Engineer: The target is a pyocin immunity protein from Burkholderiales.

Target sequence: MDTDQLVSFLGHSSVHGALDAFLSAHGITRRPRLSDSYPYKVATPVPGLALAFEDSAQVQALHMARKSDGEFVLHELYFDCDPKKHSGAFFQGLLPLGMGAARSMAQIEAALGTPRVRRDTTNPRFPGLFASYLAKEGIVVQLKFTDAEGSALKFVRVGLLDSRHVAQGLA

Starting minibinder: MIVPKKIMIELEELILEHFDNPDKIIKFFKKHKISVSDLFKNALDILGMFYDDYEIELIQKLIDEN

Analyst: Every structure and binding outcome here is a model's prediction, not a measurement.

Engineer: Does the binder swap Glu13Val weaken or strengthen its grip?

Analyst: Neither, by prediction. Both side chains rest against target Arg164, so the charge seems dispensable here. The starting design remains the parent, our best so far.

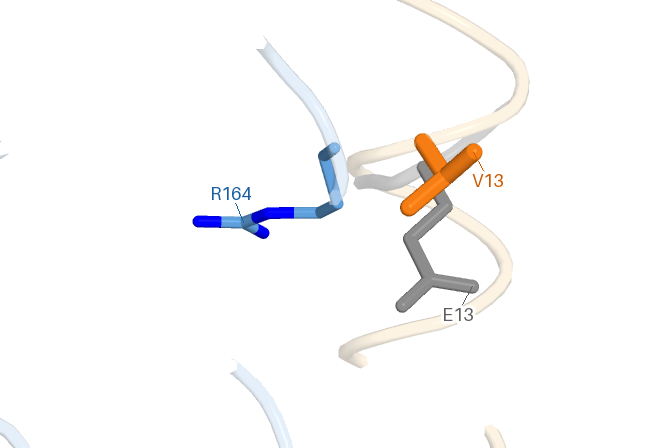
Glu13Val beside target Arg164, with the old side chain gray, the new one orange and target residues blue. Only one of the repeated predictions is pictured each time, with dashes for its possible hydrogen bonds; only those that persist from model to model count as bonds in the text.

Engineer: Is Ile59Leu likely to strengthen binding?

Analyst: Yes, likely, and it becomes the parent. Both residues meet target Phe126, but leucine branches farther from the backbone and may suit the helix and that ring better. Binder Asn42 also gains a hydrogen bond to the backbone of target Tyr38.

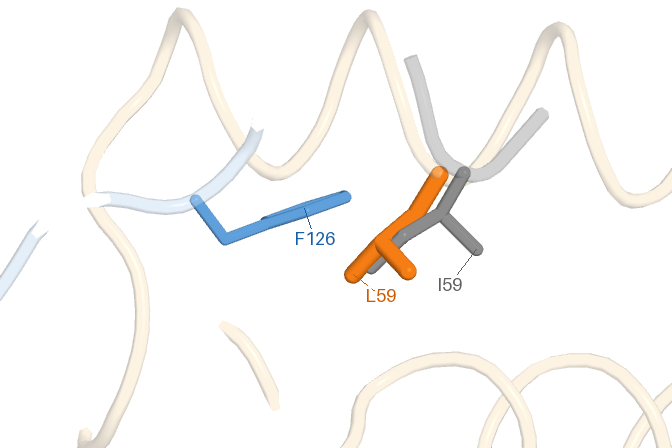
Ile59Leu beside target Phe126.

Engineer: How would Ile2Leu, Asp53Glu and Glu55Asp fare against the parent?

Analyst: Likely worse. Binder positions 2 and 53 lose minor contacts, while Asp55 keeps target Phe126 but drops the salt bridges to target Lys144 and Lys154. Aspartate may be too short, though this round doesn't isolate it.

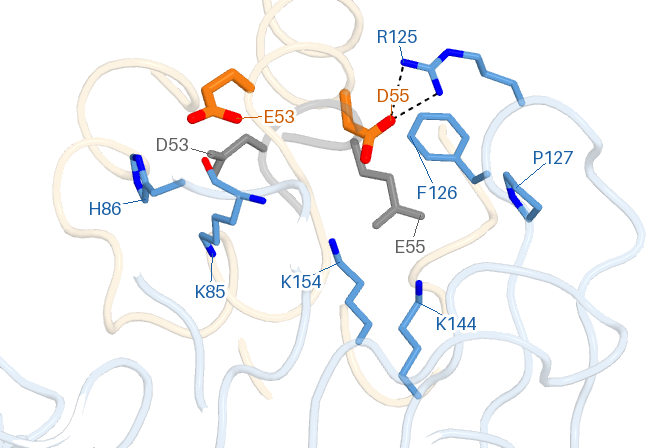
Glu55Asp and Asp53Glu, with target Lys85, Phe126, Lys144 and Lys154.

Engineer: Do Asn21His, Ile46Phe and Leu58Gln loosen or tighten the grip?

Analyst: The predicted grip is essentially unchanged, so the parent stays. Binder position 21 remains off the interface, Phe46 inherits the contact with target Pro39, and polar Gln58 only grazes target Arg125 and Phe126, where leucine nestled.

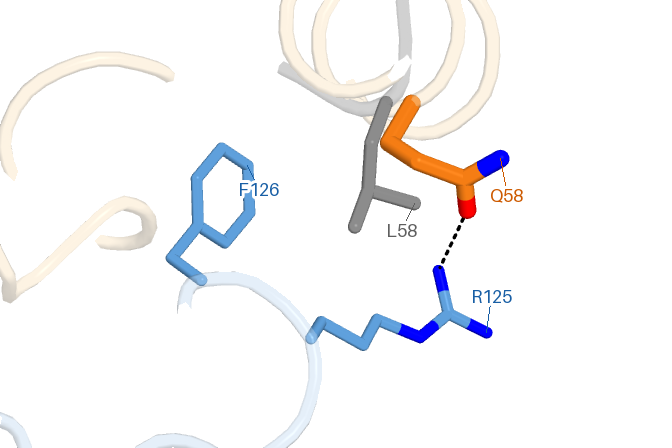
Leu58Gln near target Arg125 and Phe126.

Engineer: Are Glu12Val and Asn42Gln likely to help?

Analyst: No, they probably weaken binding. Binder Gln42 keeps its hydrogen bond to the target's Tyr38 backbone and adds contact with Ser37. Val12, however, cannot replace glutamate's hydrogen bond to target Tyr38 or its salt bridges to Arg157 and Arg164, the likelier cost.

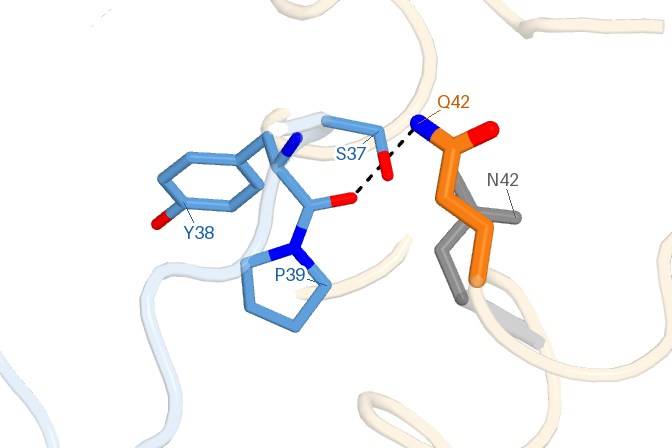
Asn42Gln with target Ser37, Tyr38 and Pro39.

Engineer: Were the binder to carry Leu59Trp, how would it compare?

Analyst: Likely worse than the parent. Tryptophan still meets target Phe126, but backbone hydrogen bonds with target Arg119 and Tyr38 disappear elsewhere. Its bulk may disturb how the binder sits.

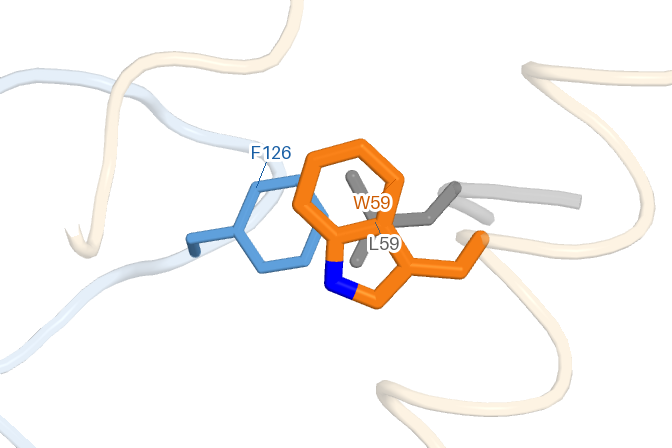
Leu59Trp beside target Phe126.

Engineer: Do Glu17Leu and Asp23Asn weaken or strengthen the grip?

Analyst: Neither, in the model, and they aren't kept. Binder position 17 bonds to target Arg119 through its backbone, which leucine preserves while adding contact with target Gln168. Position 23 has no steady partner either way.

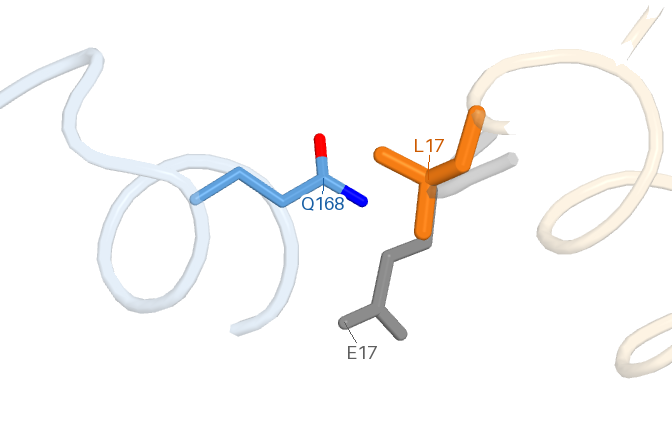
Glu17Leu beside target Gln168.

Engineer: Are Glu17Lys and Asp45Tyr likely to strengthen binding?

Analyst: Yes, likely, and both enter the parent. Lys17 keeps the backbone bond to target Arg119. Asp45 lay against target Pro39, whereas Tyr45 reaches the target's Tyr38, His75 and Arg164 and hydrogen-bonds to its Glu76, a good use of a broad ring with a polar tip. The binder resettles, its Lys5 leaving target Tyr38 and Asp55 and its Asp20 pairing with target Arg119. Tyrosine looks important, but the swaps aren't separated.

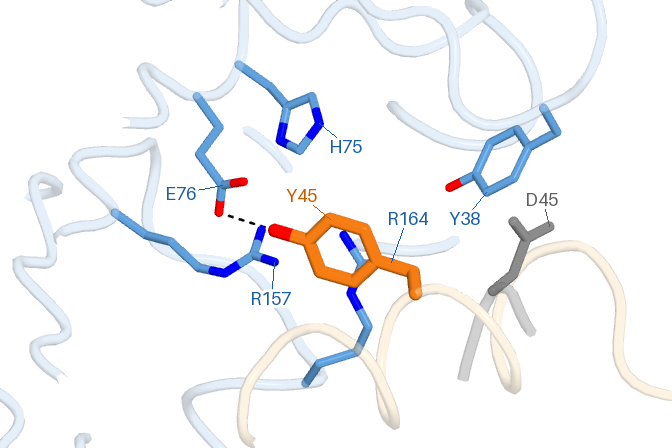
Asp45Tyr with target Tyr38, His75, Glu76 and Arg164, the earlier binder overlaid on the new pose.

Engineer: How would Lys41Met, Ile46Leu and Glu65Asp fare?

Analyst: Likely worse than the parent. Binder Lys41 lay along target Tyr38 and formed a salt bridge with target Asp55; neutral methionine does neither. Leu46 loses target Arg164, Asp65 loses a faint touch on target Arg125, and the binder moves. The missing charge plausibly contributes.

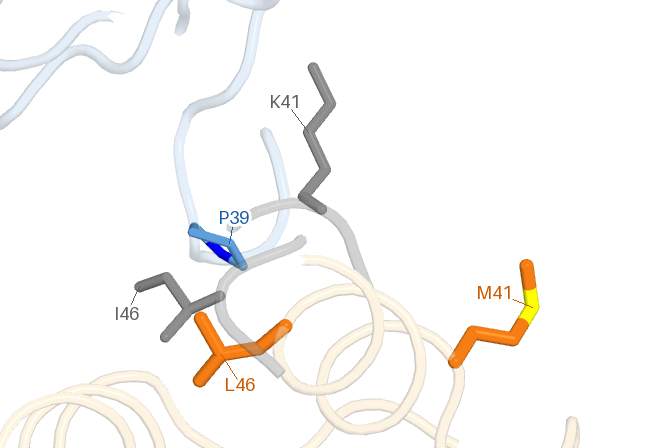
Lys41Met and Ile46Leu with target Pro39, the earlier binder overlaid on the new pose.

Engineer: Do Leu16Phe and Leu62Arg tighten or loosen the grip?

Analyst: They are predicted to loosen it. Binder Phe16 makes fuller contact around target Arg164, His165 and Gln168. But Leu62 rested on target Arg125 and Phe126, and arginine trades that for a positive charge near Arg125. Repulsion may outweigh the added contact.

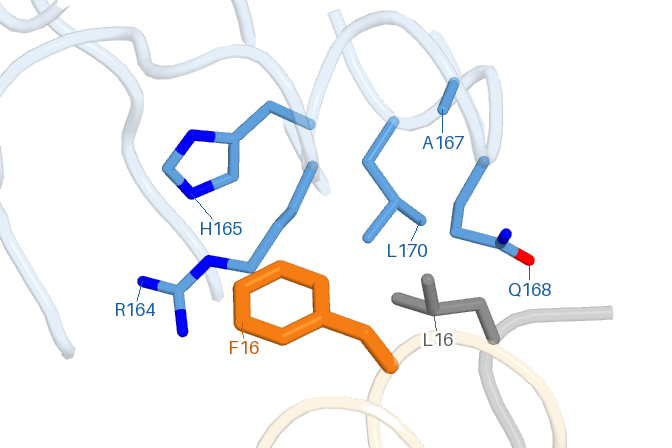
Leu16Phe among target Arg164, His165, Gln168 and Leu170.

Engineer: Are Lys41Glu and Tyr45Gln likely to improve binding?

Analyst: No, they probably weaken it. Binder Glu41 cannot pair with the target's acidic Asp55 and leaves the interface. Gln45 gives up tyrosine's contacts for target Pro39 and Lys41 as the binder repositions. Either loss could matter.

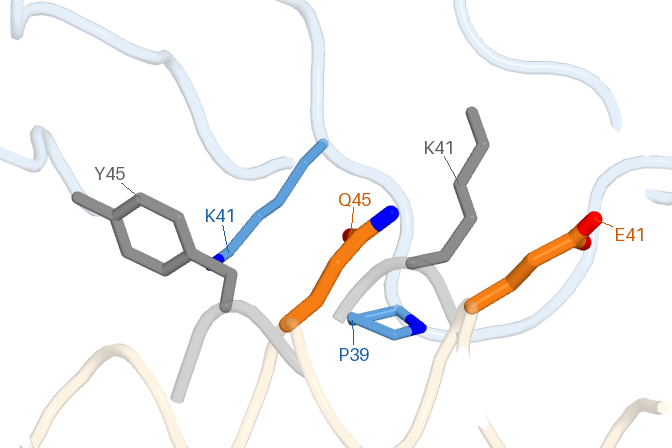
Tyr45Gln and Lys41Glu with target Pro39 and Lys41, the earlier binder overlaid on the new pose.

Engineer: Were the binder to carry Phe19Tyr, how would it fare?

Analyst: Likely far worse than the parent. The ring still lies against target Arg119 and Phe130, but the binder shifts, and its Pro22 and Phe50 lose target Asn123 and Gln168, respectively. The local contacts don't explain so large a drop.

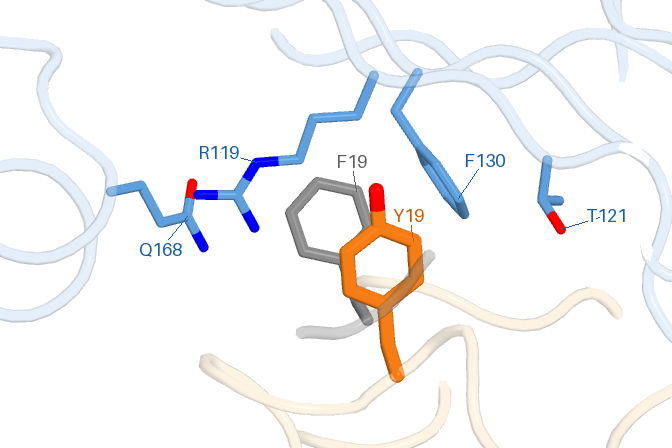
Phe19Tyr with target Arg119, Thr121, Phe130 and Gln168.

Engineer: Does Glu55Lys weaken or strengthen the grip?

Analyst: It greatly weakens the predicted grip. Contact with target Phe126 survives, but the salt bridges to target Lys144 and Lys154 vanish and the binder is displaced. That lysine pair apparently wants an opposite charge.

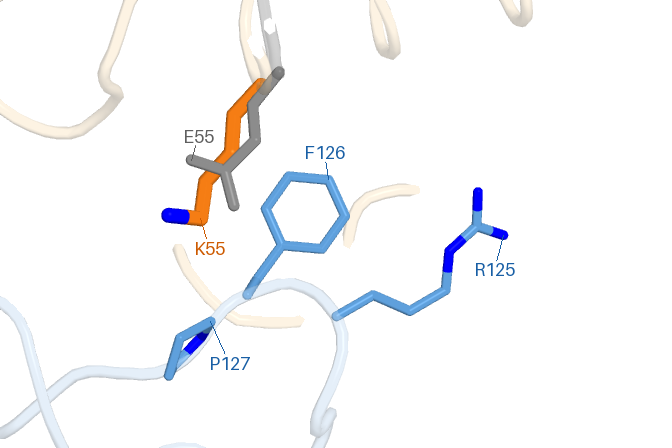
Glu55Lys with target Arg125, Phe126 and Pro127, the earlier binder overlaid on the new pose.

Engineer: Are Phe19Tyr, Tyr54Asp and Leu59Met together likely to strengthen binding?

Analyst: Yes, likely, and all three join the parent. Binder Tyr19 and Met59 keep their predecessors' partners, Asp54 brushes target Lys85, and binder Ile26 now reaches target Phe126. Flexible methionine or an acid near lysine may help. Since Phe19Tyr alone fared so poorly, its effect seems to depend on context.

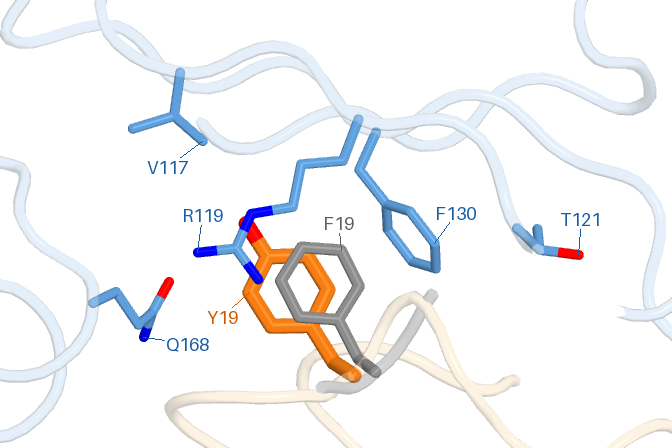
Phe19Tyr with target Val117, Arg119, Phe130 and Gln168.

Engineer: How would Met1Gly and Glu57Lys compare with this parent?

Analyst: Likely far worse. Neither position steadily touches the target before or after, yet the binder reorients and its Leu16 loses target Ala167 and Gln168. Direct contacts don't explain why.

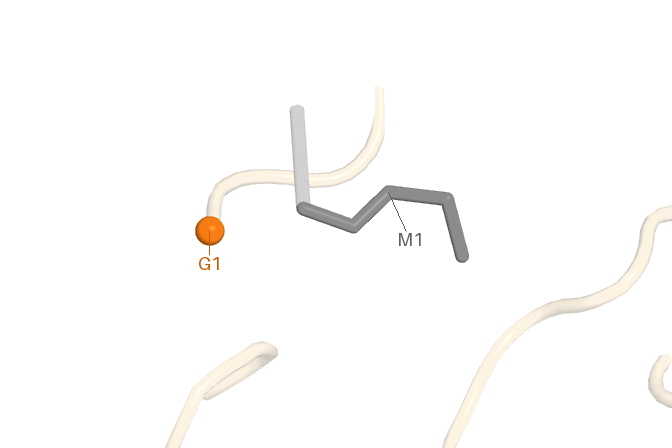
Met1Gly, with the earlier binder overlaid on the new pose and no target residue close enough to draw.

Engineer: Do Phe29Met and Asp53Glu loosen or tighten the grip?

Analyst: Neither, by prediction, so the parent stands. Both positions stay clear of the target, and contacts elsewhere are both gained and lost.

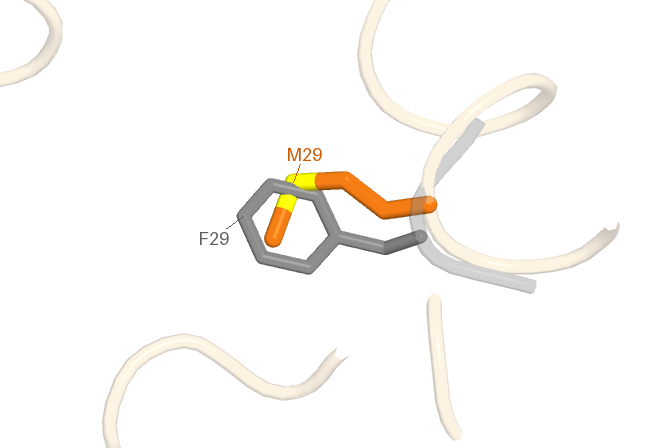
Phe29Met, with no target residue close enough to draw.

Engineer: Are Ile9Glu, Phe40Ser and Glu57Lys likely to help?

Analyst: No, they are probably neutral and aren't kept. None contacts the target steadily, before or after. Glu57Lys is tolerated here, so it isn't always costly.

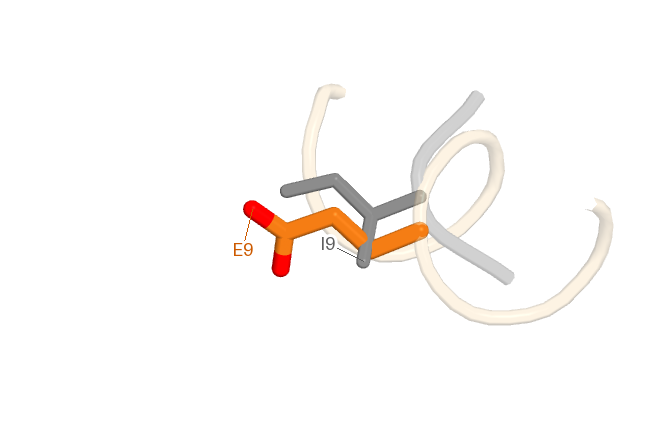
Ile9Glu, with no target residue close enough to draw.

Engineer: Were the binder to carry Asp53Glu, Asp64Glu and Asn66Gln, how would it fare?

Analyst: Likely far worse than the parent. These conservative swaps neither make nor break a steady contact of their own, yet the binder moves and its Leu16 and Asp23 lose partners. The cause is unclear.

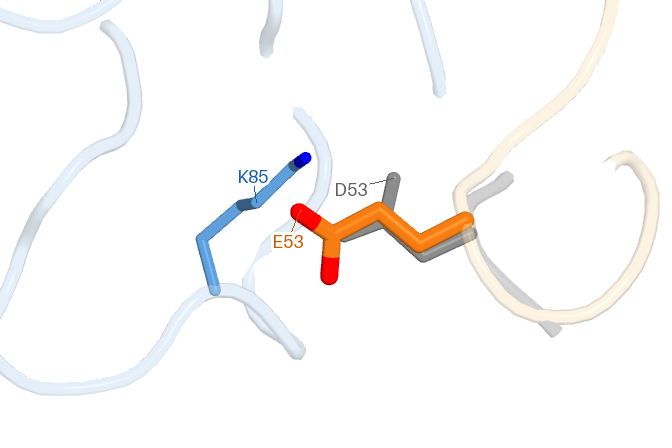
Asp53Glu near target Lys85, the earlier binder overlaid on the new pose.

Engineer: Which design is best overall?

Analyst: The one carrying Glu17Lys, Phe19Tyr, Asp45Tyr, Tyr54Asp and Ile59Met. It is predicted to bind far better than the start, with a confidently modelled interface.

Final sequence: MIVPKKIMIELEELILKHYDNPDKIIKFFKKHKISVSDLFKNALYILGMFYDDDEIELMQKLIDEN

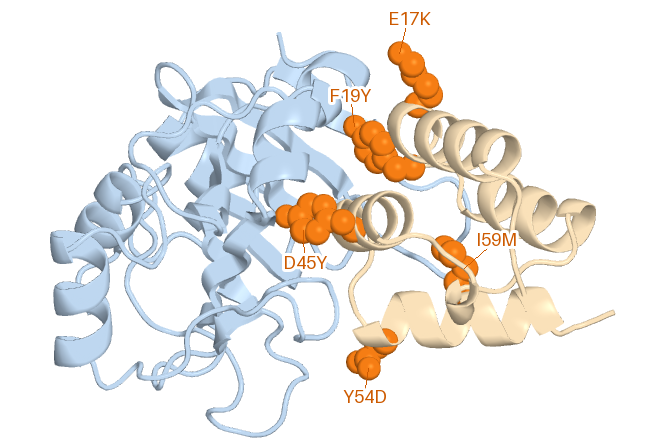
The final complex, with the target pale blue, the binder pale orange and side chains that differ from the start as orange spheres.

Engineer: What does this target want from a binder?

Analyst: The predictions favor glutamate at binder position 55, long enough to reach target Lys144 and Lys154. Around target Phe126 they favor nonpolar side chains: leucine or methionine at 59 and leucine at 62, supported by Pro22, Ile26 and Tyr51, although 58 tolerated glutamine in combination.

Elsewhere they favor binder Lys41 facing target Asp55, and Tyr45 spanning the target's Tyr38, His75, Glu76 and Arg164. Binder rings at 19 and 50 cover target Phe130, while binder Asp20 pairs with target Arg119.

They disfavor lysine at 55, tryptophan at 59 and Phe19Tyr alone. Less certainly, since other swaps came along, they disfavor aspartate at 55, valine at 12, arginine at 62 and losing Lys41 or Tyr45. Even swaps away from the interface can unsettle the modelled pose, so each combination needs judging as a whole.